Q: The target is a 3'-5' exonuclease from Megasphaera elsdenii.

Target sequence: MPIGKICLDTETTGLDCFRDEIIELAIISYNGDILFHHRIKPLRRKSWPKASSVNGIYPEDLRNEKTIEYYRKEIQRIFDAADTVIGYNVTFDTDFLRSAHFVLPDIEIDVMEPFAVIYGDYNDYWGDYTWQKLTTCARYYHYDWGNTKAHGALADALATLYCYKKMAAHDHT

Starting binder, a nanobody numbered sequentially along its chain: QVQLVESGGGLVQAGGSLRLSCAASGFRIRFIYAAWYRQAPGKEREWVAAIDFFGRNTKYADSVKGRFTISRDNAKNTVYLQMNSLKPEDTAVYYCYVDRGEDYWGQGTQVTVSA

The predicted pose of the binder on its target:
Amino acid sequence: MPIGKICLDTETTGLDCFRDEIIELAIISYNGDILFHHRIKPLRRKSWPKASSVNGIYPEDLRNEKTIEYYRKEIQRIFDAADTVIGYNVTFDTDFLRSAHFVLPDIEIDVMEPFAVIYGDYNDYWGDYTWQKLTTCARYYHYDWGNTKAHGALADALATLYCYKKMAAHDHT
Amino acid sequence: QVQLVESGGGLVQAGGSLRLSCAASGFRIRFIYAAWYRQAPGKEREWVAAIDFFGRNTKYADSVKGRFTISRDNAKNTVYLQMNSLKPEDTAVYYCYVDRGEDYWGQGTQVTVSA
Repeated sequence: MPIGKICLDTETTGLDCFRDEIIELAIISYNGDILFHHRIKPLRRKSWPKASSVNGIYPEDLRNEKTIEYYRKEIQRIFDAADTVIGYNVTFDTDFLRSAHFVLPDIEIDVMEPFAVIYGDYNDYWGDYTWQKLTTCARYYHYDWGNTKAHGALADALATLYCYKKMAAHDHT
Repeated sequence: QVQLVESGGGLVQAGGSLRLSCAASGFRIRFIYAAWYRQAPGKEREWVAAIDFFGRNTKYADSVKGRFTISRDNAKNTVYLQMNSLKPEDTAVYYCYVDRGEDYWGQGTQVTVSA
């Protein structure tokens, strides 16, 4: 039986999984098939200017979107069928999903931490490797973003999966 | 040339212990997700334990929690499964699994736990 692996990415109203909310979620299969991709109207937050400046999603963009509760059964079914979730800084995304009361797959695989070691930018002050942006990881593995410079949750999930497969297949010392 | 070789299986009495090893050759496991699965006769292959590439995150099936420990030694290119307090229901062929961008499986090692 194949191992059920998914890759996901979220866009949020901010960085605090207890106060902020998911406003876009993409979940893809290990083969890159879209299992879920929607923008999501938050339940509580009315504005998020700082996050909007980074992710390009404004409150007016979401006025006709459904809430997370509309999608709950569909999303939970995907997580129940999966063994493993892959992401870039995956704990950020899974903390938000757990705060939204989802039960996640047992195994979480992060791409960011091992890539920081592979990339090799050691910070003597902290005694550890500097975390790298997904765009740096994608460039390192020669990922083709196509013609767009704007990256939403789906584009980032696809790039993350590509980087994961390259990292897993490459022989690193 | 890529190979996963399990060893350490055998016959053991209930309550006993075994340590399984999975030695990788033809590639390095350092940045690779690894897991152990098992398959009893007439049953589907089931997940047992998993470990991330740093050894920081380990996860276990409920049936083995507290009894089994997955570990890795990246310098030796090997993944381990320490199995304590073995029960007859642990009898199965145990498979090493890695994700190298595709699924890779070892050939398996038989574990038999007698009552």

All structures and binding outcomes here are computed estimates, not measurements.

Could methionine in place of the binder's Phe27 give a tighter predicted hold?

A: No, a looser one. Phe27, in CDR1, has no stable target contact, yet the mutant cannot be placed reliably. The contacts leave this unexplained, though the ring may support the loop.

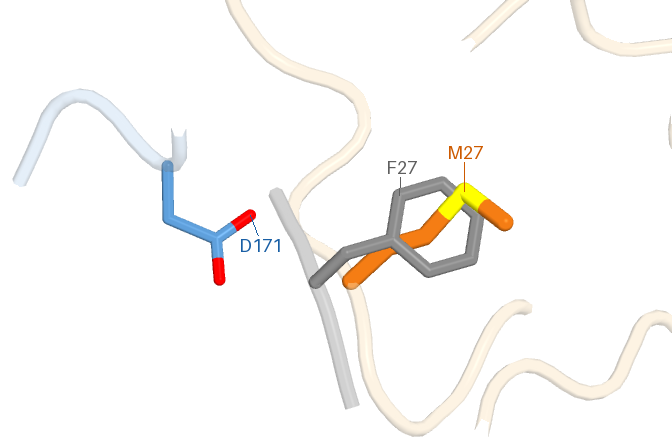
Methionine in place of Phe27 near target Asp171, with the old side chain gray, the new one orange and target residues blue. Here and below, any dashes link polar atoms that lie close in one sampled model; the text counts only contacts that most of the models share.

Q: What is the expected outcome of isoleucine in place of the binder's Arg100?

A: Binding is likely much impaired relative to the current lead, still the starting design. Arg100, in CDR3, hydrogen-bonds to the backbone of target Ala169. An isoleucine side chain cannot, which may be why no dependable pose emerges.

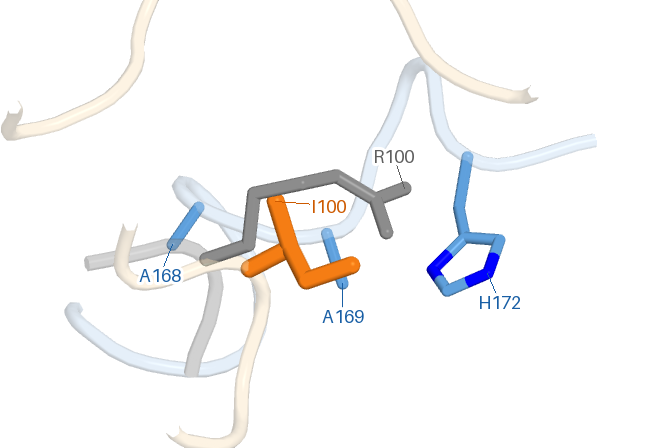
Isoleucine in place of Arg100, with target Ala168, Ala169 and His172.

Q: Characterise the modelled effect of glutamate in place of both Arg28 and Arg100 in the binder.

A: Strongly unfavourable. Arg28, in CDR1, rests against target Asp171, so acids here and at 100 could be repelled. The mutant's pose is uncertain, and the edits cannot be judged separately.

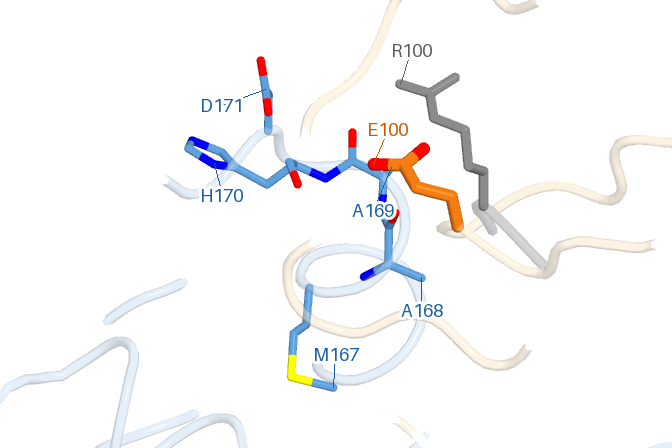
Glutamate in place of Arg100, laid onto the earlier pose, with target Met167 through Asp171.

Q: Could asparagine in place of the binder's Tyr33 tighten the predicted hold?

A: No, it loosens it and leaves the pose in doubt. Tyr33, in CDR1, lies against Ile107 and Ile109 on a target strand. A small polar amide probably covers these hydrophobic side chains poorly.

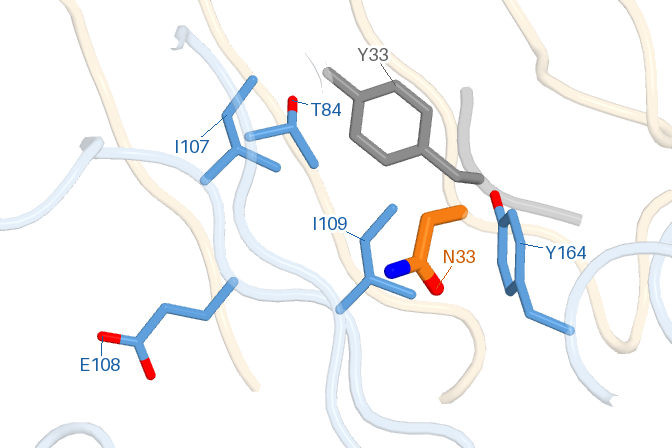
Asparagine in place of Tyr33, with target Ile107, Ile109 and Tyr164.

Q: What is expected from leucine in place of Tyr33 and glutamate in place of Asp99 in the binder?

A: Likely much weaker binding, with no trustworthy pose. Asp99, in CDR3, hydrogen-bonds to target Tyr30 and Tyr164, and a longer acid may overshoot them. Leucine stays hydrophobic but changes the shape facing the target's isoleucines. Either edit could be responsible.

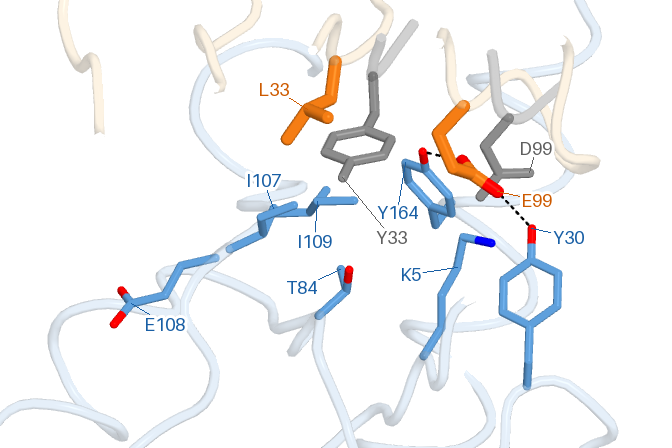
Leucine in place of Tyr33 and glutamate in place of Asp99, with target Lys5, Tyr30, Ile107, Ile109 and Tyr164.

Q: How does threonine in place of the binder's Lys59 affect modelled binding?

A: Unfavourably. Lys59, in CDR2, lies along target Asp106 and Ile107. Threonine only grazes them, which suggests that reach matters here.

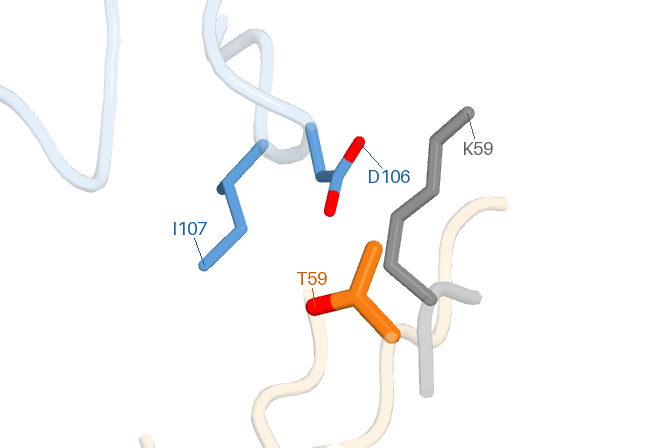
Threonine in place of Lys59, with target Asp106 and Ile107.

Q: Could lysine in place of Ala50 and glutamate in place of Arg100 tighten the binder's predicted hold?

A: No, it is far looser, and the pose is unresolved. Ala50, in CDR2, touches target Ile107, where a long charged chain may not fit. Glutamate also cannot donate Arg100's hydrogen bond. Their shares of the loss are unknown.

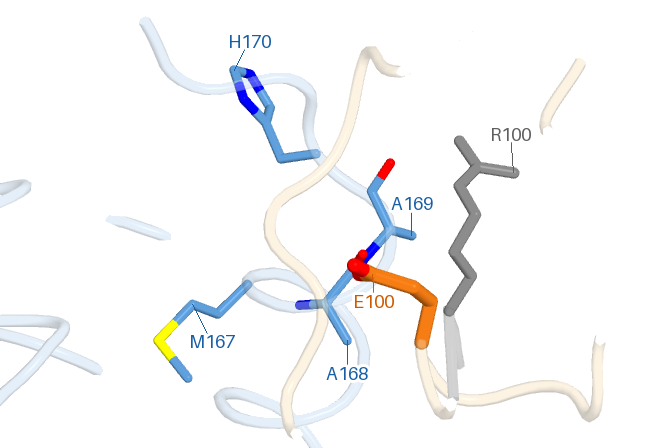
Glutamate in place of Arg100, laid onto the earlier pose, with target Met167 through His170.

Q: Report the expected outcome of serine in place of Ile29 and valine in place of Tyr33 in the binder.

A: Binding likely improves, and this mutant becomes the current lead. Ile29, in CDR1, has no lasting contact, whereas serine hydrogen-bonds to target Asp171. Valine keeps the contacts with target Ile107 and Ile109, so an aromatic ring seems unnecessary.

The pose also shifts. Binder Arg28 gains a hydrogen bond to the backbone of target Thr173, binder Ile32 meets target Tyr164, and binder Tyr37 meets target Ile107. Binder Phe31 leaves target Pro114, Val117 and Ile118. Neither edit can be credited alone.

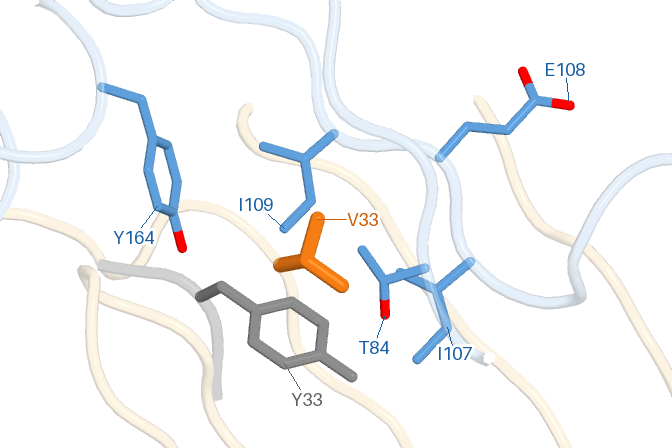
Valine in place of Tyr33, with target Ile107, Ile109 and Tyr164.

Q: Characterise the modelled effect of threonine in place of the binder's Arg100.

A: Favourable, so the edit joins the current lead. In the shifted pose, Arg100 forms a salt bridge with target Asp171. Threonine only brushes Asp171 and Ala168, and binder Gly101 loses a backbone hydrogen bond to target Tyr164. These contacts do not explain the gain. Unlike isoleucine and glutamate, threonine can donate a hydrogen bond, but those edits start from a different pose.

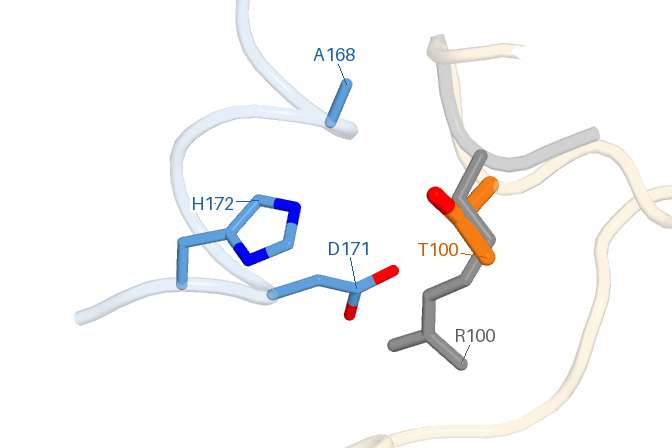
Threonine in place of Arg100, with target Ala168, Asp171 and His172.

Q: Could tryptophan in place of Tyr97 and methionine in place of Asp103 tighten the binder's predicted hold?

A: No, it is much looser. Of these CDR3 residues, Tyr97 touches target Ile3 and Ile107, while tryptophan keeps only Ile107. Asp103 hydrogen-bonds to the backbone of target Ile3 and forms a salt bridge with Lys5, while methionine merely leans on Lys5. Binder Trp105 also loses target Met1 and Ile3. Together, the edits seem to release the target's N-terminus.

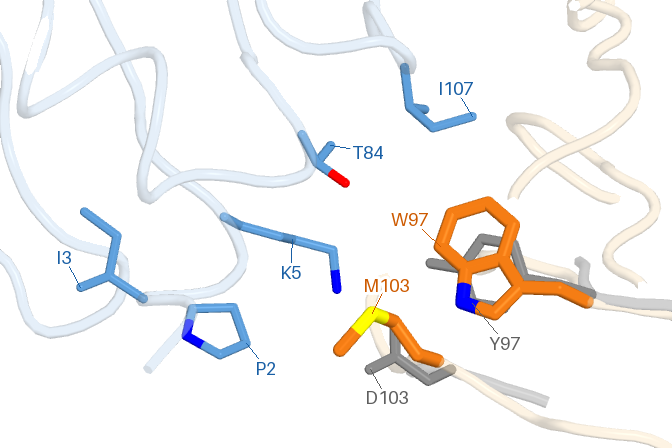
Tryptophan in place of Tyr97 and methionine in place of Asp103, with target Ile3, Lys5 and Ile107.

Q: What is expected from asparagine in place of both Phe54 and Tyr97 in the binder?

A: Likely much poorer binding than the current lead, with no reliable pose. Phe54, in CDR2, covers Glu113 and Val117 on a target helix, and Tyr97 covers target Ile3 and Ile107. Small amides probably cannot replace that surface, though neither edit is isolated.

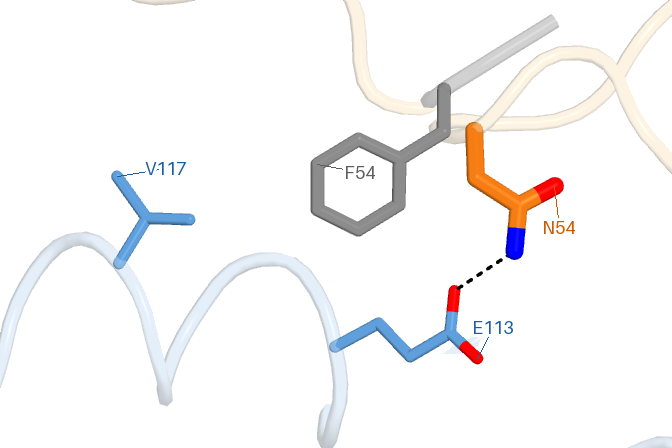
Asparagine in place of Phe54, with target Glu113 and Val117.

Q: Characterise the modelled effect of isoleucine in place of Phe53 and arginine in place of Tyr104 in the binder.

A: Unfavourable. Phe53, in CDR2, spans target Pro114 and Val117, but isoleucine reaches only Pro114. Tyr104, in CDR3, skims target His172, and arginine finds no steady partner. The pose moves, taking binder Val33 and Tyr37 off target Ile107. New contacts, such as binder Trp47 with that isoleucine, apparently do not compensate.

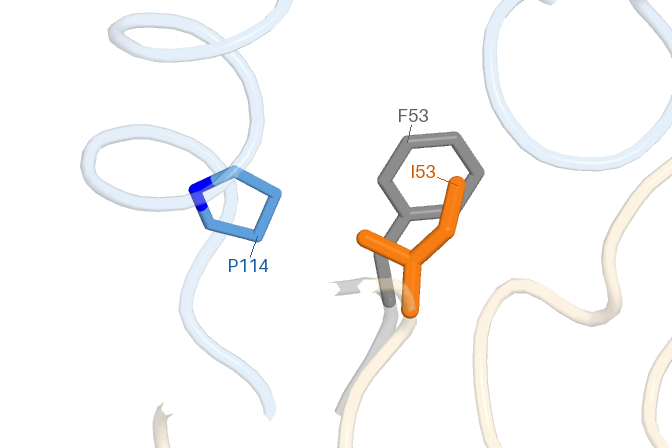
Isoleucine in place of Phe53, with the old binder laid onto the new pose beside target Pro114.

Q: Could asparagine in place of the binder's Gly55 give a tighter predicted hold?

A: No, a far looser one, with an uncertain pose. Gly55 has no persistent target contact, so contacts offer no explanation. CDR2 may need glycine's small size or backbone freedom here.

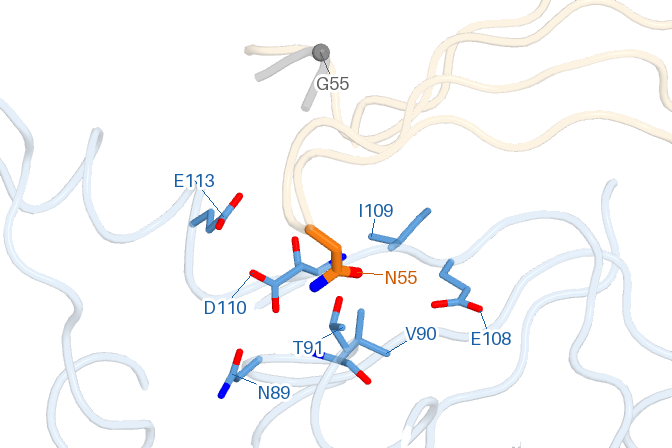
Asparagine in place of Gly55, laid onto the earlier pose, with target Thr91, Asp110 and Glu113.

Q: Report the expected outcome of aspartate in place of the binder's Gly101.

A: Binding is likely much impaired. Gly101, in CDR3, hydrogen-bonds through its backbone to target Tyr30. Aspartate instead presses against target Ala168 and Ala169, and binder Arg28 loses its bond to target Thr173. Giving up hydrogen bonds to set a charge against alanines is plausibly costly.

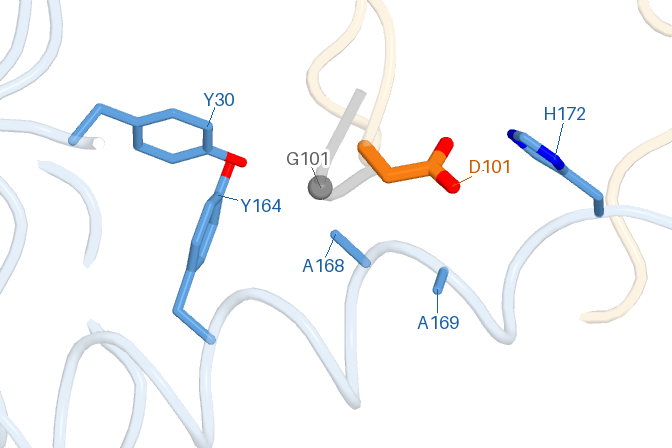
Aspartate in place of Gly101, with target Tyr30, Ala168 and Ala169.

Q: What is the modelled effect of leucine in place of the binder's Ile32?

A: Favourable, and the edit enters the current lead. Ile32, in CDR1, touches target Tyr164, while leucine also reaches Ile109 and Pro114. Branching farther from the backbone seems to fill this hydrophobic patch better, even though binder Arg28 loses its bond to target Thr173.

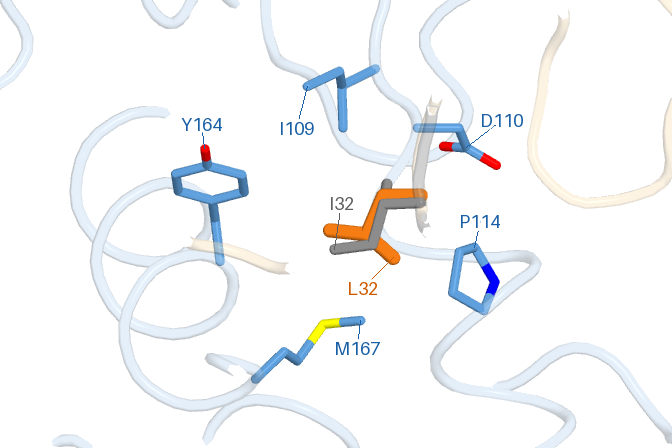
Leucine in place of Ile32, with target Ile109, Pro114 and Tyr164.

Q: Could lysine in place of Asn57 and leucine in place of Glu102 tighten the binder's predicted hold?

A: Yes, and both are carried forward. Asn57, in CDR2, has no regular partner, whereas lysine hydrogen-bonds to target Thr91. Glu102, in CDR3, hardly meets target Ala168, whereas leucine settles against it, a better chemical match. A like-charge approach between binder Asp52 and target Glu113 also disappears. Either edit, or both, could supply the gain.

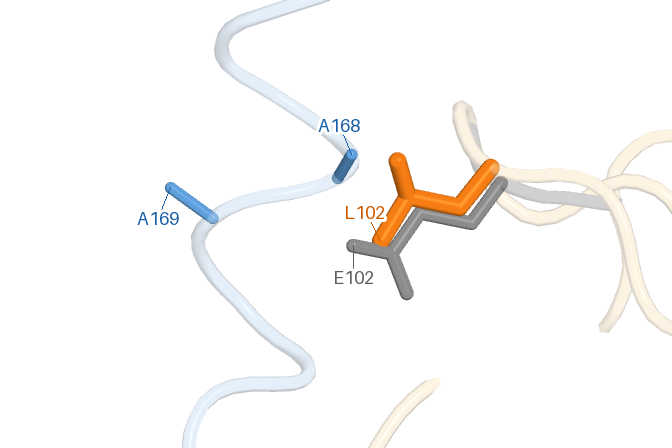
Leucine in place of Glu102, with target Ala168 and Ala169.

Q: Which design is best overall?

A: That mutant, which carries Ser29, Leu32, Val33, Lys57, Thr100 and Leu102. It is predicted to bind far better than the starting design, with a confidently modelled interface.

Final sequence: QVQLVESGGGLVQAGGSLRLSCAASGFRSRFLVAAWYRQAPGKEREWVAAIDFFGRKTKYADSVKGRFTISRDNAKNTVYLQMNSLKPEDTAVYYCYVDTGLDYWGQGTQVTVSA

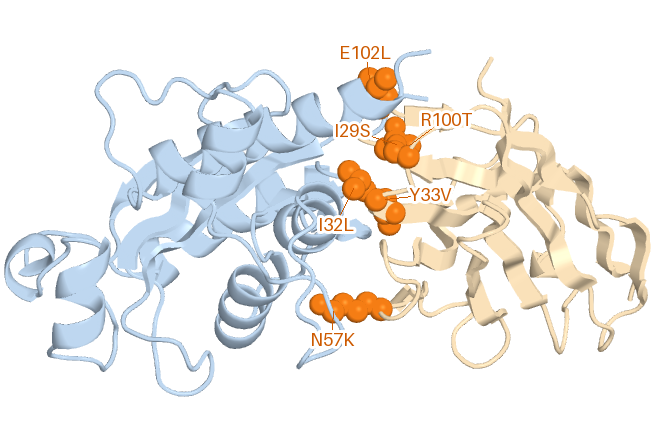
The whole final complex, with the target pale blue, the binder pale orange and side chains that differ from the start as orange spheres.

Q: What does this target want from a binder?

A: The predictions favour hydrophobic cover for target Ile3, Ile107, Ile109, Pro114, Val117 and Tyr164. The binder supplies it with aliphatic Leu32 and Val33, and aromatic Tyr37, Trp47, Phe53, Phe54, Tyr97 and Trp105. Binder Leu102 adds cover for target Ala168.

Around that surface, they favour well-placed polar groups. Binder Asp99 and Asp103 pair with target Lys5, and Asp99 also hydrogen-bonds to target Tyr164. The hydroxyls of binder Ser29 and Thr100 bond to target Asp171, with binder Arg28 alongside. Long lysines at binder positions 57 and 59 reach target Thr91 and the backbone of Pro105 and Asp106.

They disfavour asparagine at 33, isoleucine at 100, aspartate at 101 and a short threonine at 59. On the evidence of paired edits only, they also disfavour acids near target Asp171, lysine at 50, and replacing the aromatics at 53, 54 and 97 or the aspartates at 99 and 103. Finally, they favour keeping binder Phe27 and Gly55, although neither has a steady target contact.